# Reading a nanobody interface through its substitutions

The target is a bacterial cytoplasmic protein.

Target sequence: MTATITEKDREMARRCVECPVCTRARRKQRGVIFWFVKAIEDGLCPYCQAYERVYGRKAHEPEPRQP

Starting nanobody: EVQLLESGGGEVQPGGSLRLSCAASGFTSSIMLYSWYRQAPGKQREWVSTIAIDGEYLYAESVKGRFTISRDNAKNTLYLQMSSLRAEDTAVYYCAANTDPSEGADFTDPNYVDYWGQGTLVTVKP

All structures and binding effects here are computed predictions, not experimental measurements.

## 1. L33->Y

Binder L33, in CDR1, rests against the target's helical residues I33 and F36. If L33->Y is made, binding is predicted to be poorer. The variant has no reliable bound structure, but tyrosine may be too large or polar for this hydrophobic patch. The starting design remains the parent for the next variant.

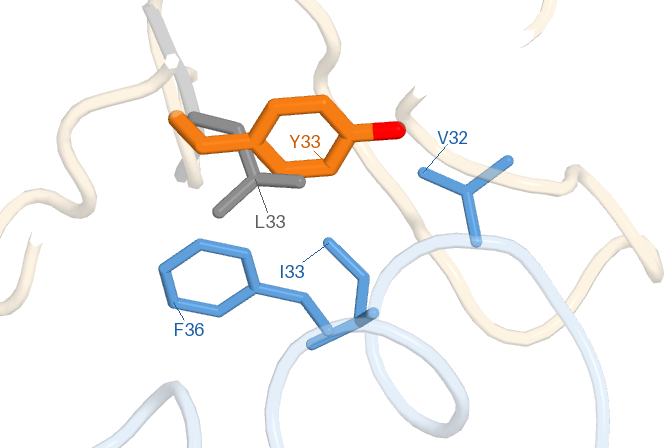
L33->Y laid onto the parent's pose, with the old side chain gray, the new one orange, and target V32, I33 and F36 blue. Throughout, dashed lines are the polar contacts of just the one model drawn; the discussion ignores those that don't recur across predictions.

## 2. S102->V

In CDR3, S102 lies against target V32. Predicted affinity after S102->V is reduced. The binder cannot be placed with confidence, though one possibility is that branched valine suits this stretch of loop less well than serine.

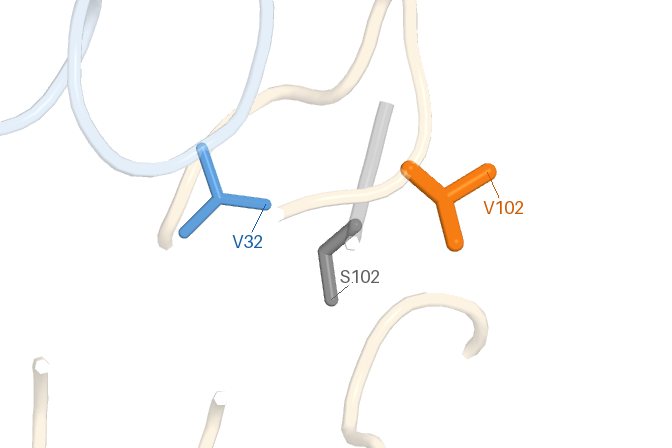
S102->V beside target V32.

## 3. D106->N

D106 in CDR3 only grazes target V32 and W35. D106->N is expected to leave the complex about as strong as before. Asparagine makes the same light contact, suggesting that the charge matters little here. The parent keeps D106.

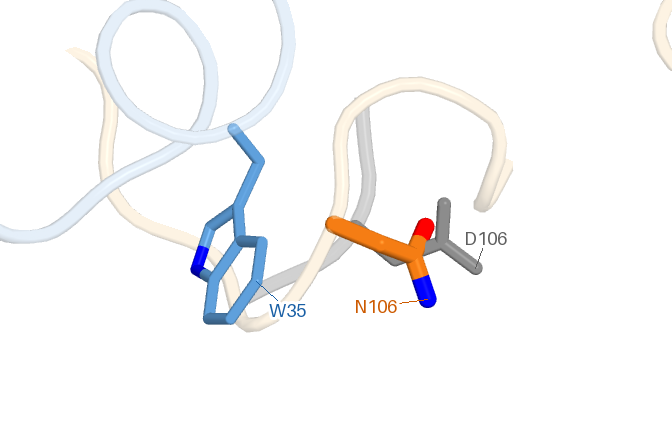
D106->N near target W35.

## 4. M32->A

CDR1's M32 nestles against target P20, R24 and I33. With M32->A, binding is expected to be poorer. No dependable pose emerges, but alanine is probably too short to fill the space methionine occupies among these helical residues.

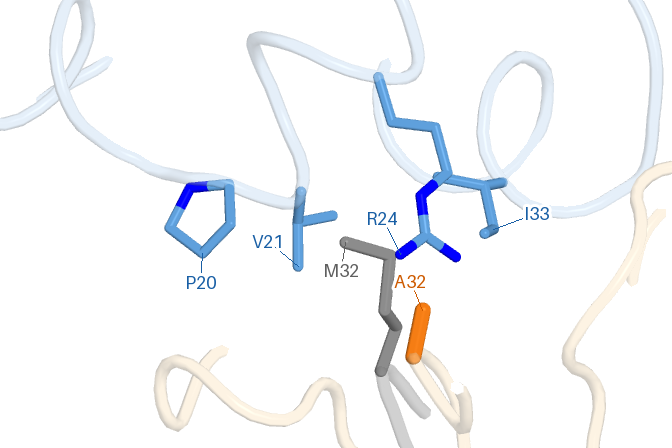
M32->A with target P20, V21, R24 and I33.

## 5. F107->I

F107 in CDR3 covers target V32, W35, F36 and A39. Modelled affinity after F107->I is essentially unchanged, and the parent keeps phenylalanine.

Isoleucine reaches only V32 and W35, and binder L58 leaves target F36. Gains elsewhere may compensate: binder L58 and D106 settle against W35, and binder G104 adds a backbone hydrogen bond with target G31.

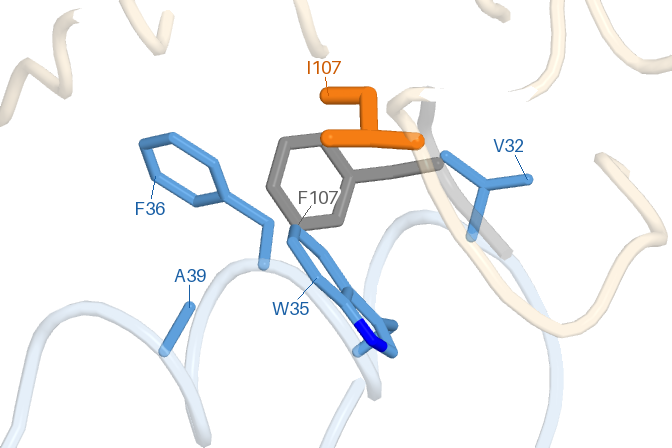
F107->I with target V32, W35, F36 and A39.

## 6. T50->W

T50, in CDR2, touches target F36. T50->W is expected to weaken the complex greatly. The bound arrangement is uncertain, but a bulky indole plausibly cannot fit where a small threonine sits.

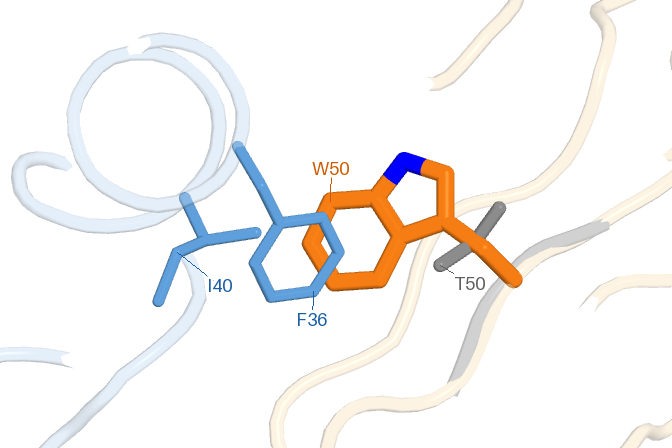
T50->W laid onto the parent's pose, near target F36 and I40.

## 7. P101->D

P101 in CDR3 has no consistent contact with the target. If P101->D is made, predicted binding is far better, and this variant becomes the parent.

Aspartate forms a salt bridge with target R24 and a backbone hydrogen bond to target K28. Its binder neighbors adjust: D100 trades its R24 salt bridge for a backbone hydrogen bond, and S102 gains backbone hydrogen bonds with target K28 and V32. Complementary charge and a better-seated loop probably outweigh the contact lost between binder I53 and target P20.

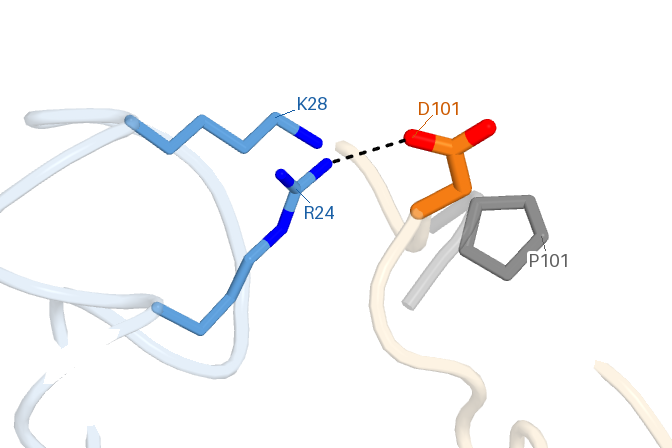
P101->D with target R24 and K28.

## 8. S102->E

Binder S102 now hydrogen-bonds through the backbone with target K28 and V32, and still leans on V32. Computed affinity after S102->E is reduced.

Glutamate only brushes target R30, G31 and V32. Binder D100 gains a salt bridge with K28, but both D100 and D101 lose their polar links to target R24. The longer side chain seems to unsettle the loop.

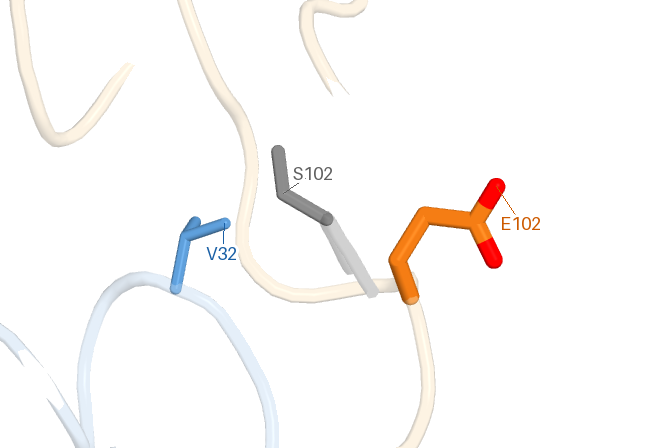
S102->E beside target V32.

## 9. N98->G

N98 in CDR3 sits against target V32. N98->G is expected to weaken the complex severely, and it yields no trustworthy pose. Glycine removes the side chain and frees the backbone, so it may cost both the contact and the loop's shape.

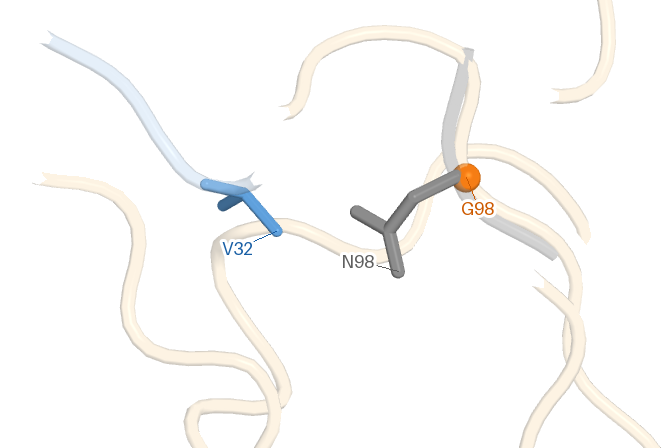
N98->G laid onto the parent's pose, beside target V32.

## 10. G104->A

G104 in CDR3 shares a backbone-to-backbone hydrogen bond with target V32. If G104->A is made, modelled binding is poorer.

That bond survives, and binder A105 adds a backbone hydrogen bond to target W35. However, binder D101 and S102 lose theirs to target K28, and binder L58 leaves target F36. Even a methyl group may be enough to shift the loop.

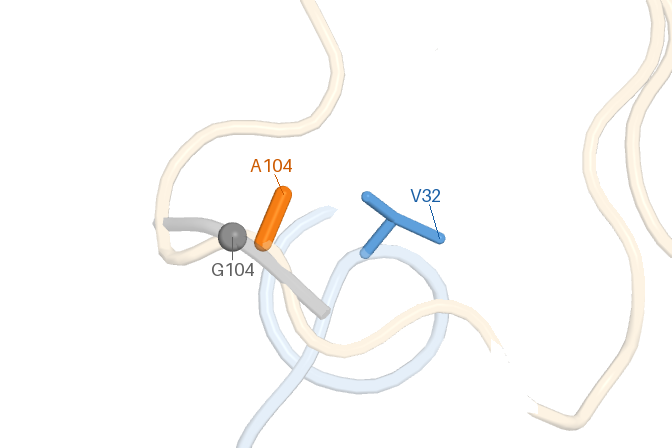
G104->A beside target V32.

## 11. E103->W

CDR3's E103 forms salt bridges with target K28 and R30. Predicted affinity after E103->W is lower. Tryptophan merely skims target G31 and V32, while binder D101 and S102 lose their backbone hydrogen bonds to K28. A neutral ring apparently cannot replace an acid beside these basic residues.

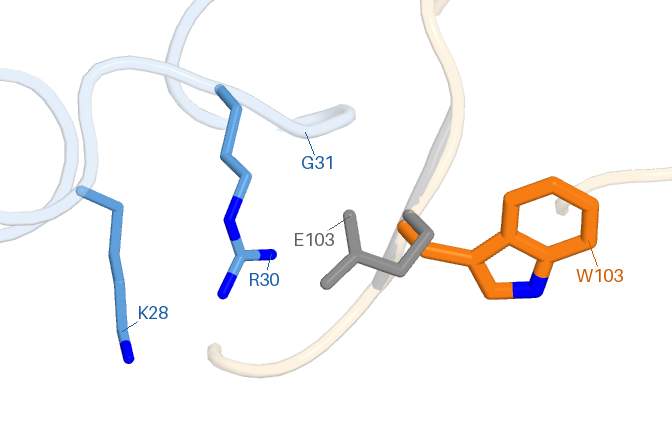
E103->W with target K28, R30 and G31.

## 12. T50->Y

Binder T50 still contacts target F36. T50->Y is expected to make the complex much weaker. There is no reliable structure to inspect, but the similar result with tryptophan suggests too little room for an aromatic ring.

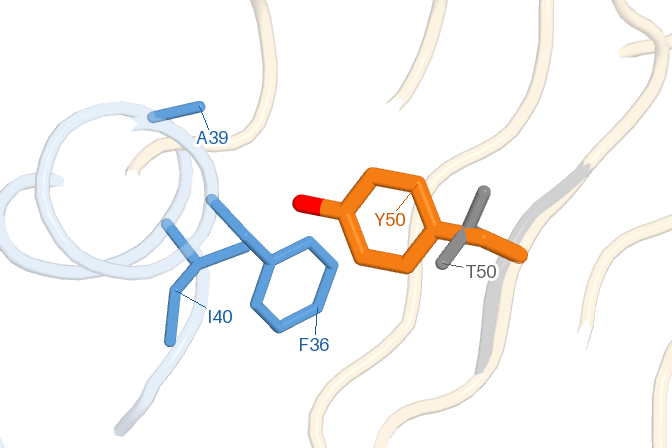
T50->Y laid onto the parent's pose, near target F36, A39 and I40.

## 13. E56->I

E56 in CDR2 lies against target F36, I40 and C45. With E56->I, binding is predicted to be better, and the substitution is carried forward.

Isoleucine contacts target I40, L44 and C45. This nonpolar surface probably prefers a hydrocarbon to a carboxylate, which is costly to shield from water. The gain comes despite binder A52 leaving target V21 and binder F107 leaving target W35.

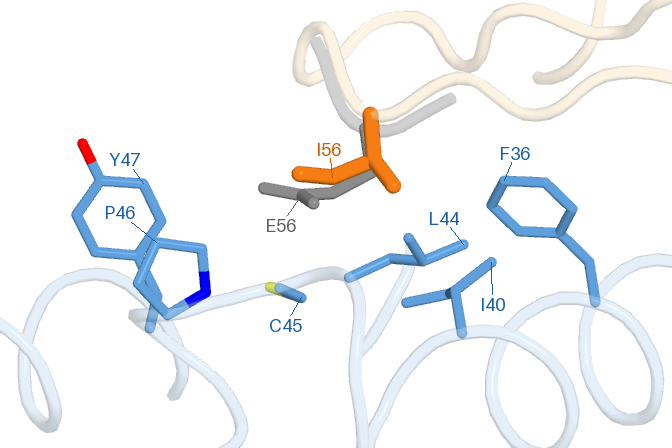
E56->I with target F36, I40, L44, C45, P46 and Y47.

## 14. I56->P and S102->E

Binder I56 touches target I40, L44 and C45, while binder S102 rests on target V32 and bonds with its backbone. Predicted affinity after I56->P and S102->E together is sharply reduced.

Proline contacts target F36, I40 and C45, and glutamate forms salt bridges with target K28 and R30. Meanwhile, binder N98 leaves V32, and the salt bridge with target R24 passes from binder D101 to D100. The new charge pairs may come at the expense of loop fit, though neither substitution can be assigned the whole loss.

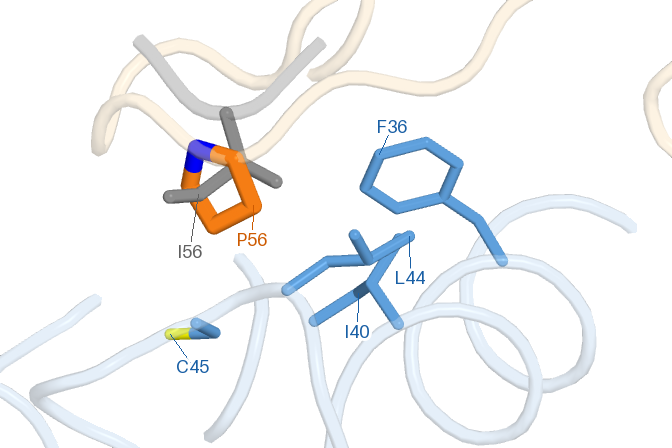
I56->P with target F36, I40, L44 and C45.

## 15. L33->K and L58->R

Binder L33 meets target I33 and F36, and CDR2's L58 meets target F36, I40 and L44. Together, L33->K and L58->R are expected to weaken the complex greatly. No convincing pose results. Burying positive charges against a hydrophobic face is a likely cause, but the two effects cannot be separated.

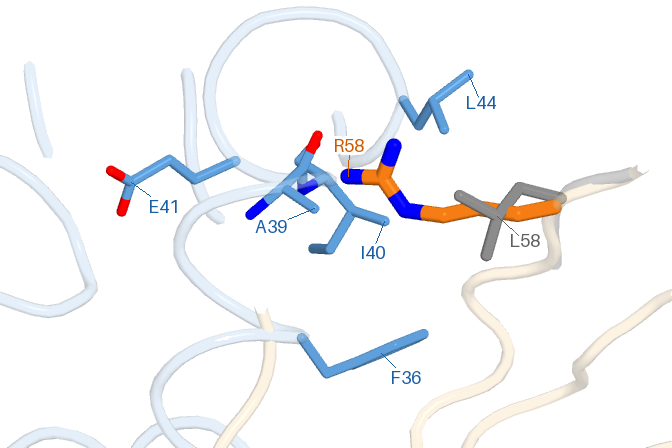
L58->R laid onto the parent's pose, near target F36, A39, I40, E41 and L44.

## 16. I53->Y

I53 in CDR2 presses against target V21. If I53->Y is made, binding is predicted to be far poorer. Tyrosine hardly engages V21, and binder D101 loses a salt bridge with target K28. The long, flat ring may fit badly where a compact aliphatic group sits well.

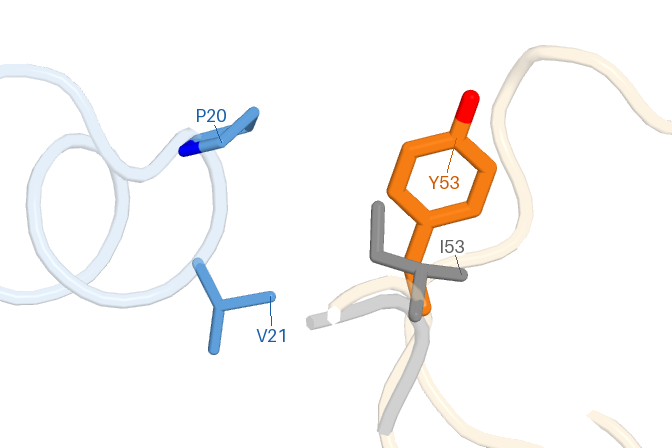
I53->Y with target P20 and V21.

## 17. D100->W

D100 in CDR3 lies along target R24 and makes a backbone hydrogen bond to it. Computed affinity after D100->W is about the same. Tryptophan preserves both interactions, suggesting that they depend little on side-chain identity. The parent keeps aspartate.

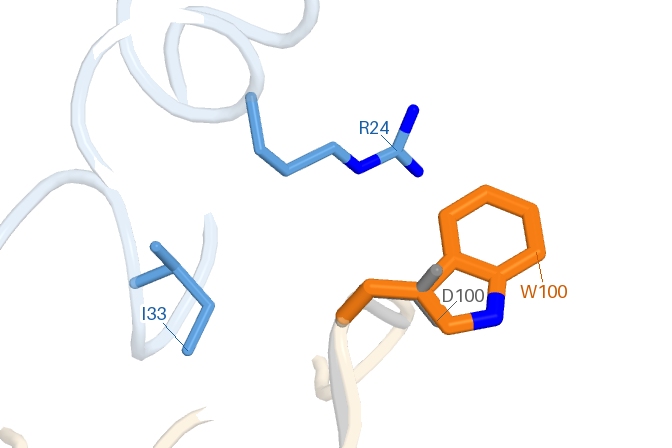
D100->W with target R24 and I33.

## 18. D54->N and A105->D

CDR2's D54 contacts target C19 and V21, and CDR3's A105 contacts target W35. Together, D54->N and A105->D are expected to strengthen the complex, and both are kept.

Each new residue retains the same partners, while binder Y112 gains contact with target V32. Neutral asparagine might suit the nonpolar patch better, but the contacts do not clearly explain the gain, and neither substitution is tested alone.

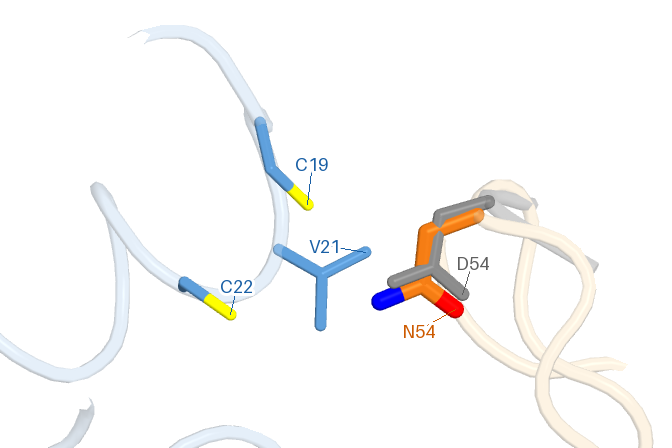
D54->N with target C19, V21 and C22.

## The resulting design

The best design carries D54->N, E56->I, P101->D and A105->D, and is predicted to bind far better than the start.

Final sequence: EVQLLESGGGEVQPGGSLRLSCAASGFTSSIMLYSWYRQAPGKQREWVSTIAINGIYLYAESVKGRFTISRDNAKNTLYLQMSSLRAEDTAVYYCAANTDDSEGDDFTDPNYVDYWGQGTLVTVKP

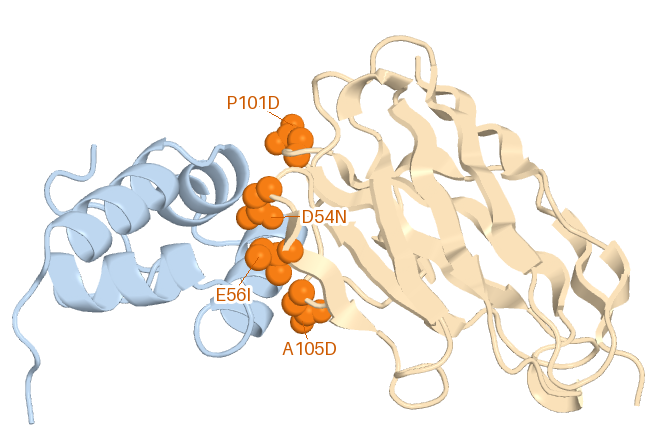
The final complex, with the target pale blue, the binder pale orange and side chains that differ from the start as orange spheres.

## What this target wants

The predictions favor nonpolar side chains against the target's hydrophobic surfaces. Binder M32 and I53 cover the region around target P20 and V21, while binder L33, I56 and L58 cover target I33, F36, I40 and L44. At binder position 107, phenylalanine and isoleucine serve comparably.

Beside target R24, K28 and R30, they favor acids at binder positions 101 and 103. Small S102 and G104 let CDR3 pair with the backbone of target V32, with binder N98 packed alongside. Binder positions 100 and 106 appear more tolerant, and N54 with D105 is favored as a pair.

The predictions argue against aromatic rings at binder positions 33, 50, 53 and 103, trimming M32 or N98, enlarging S102 or G104, and placing positive charges at 33 and 58 together.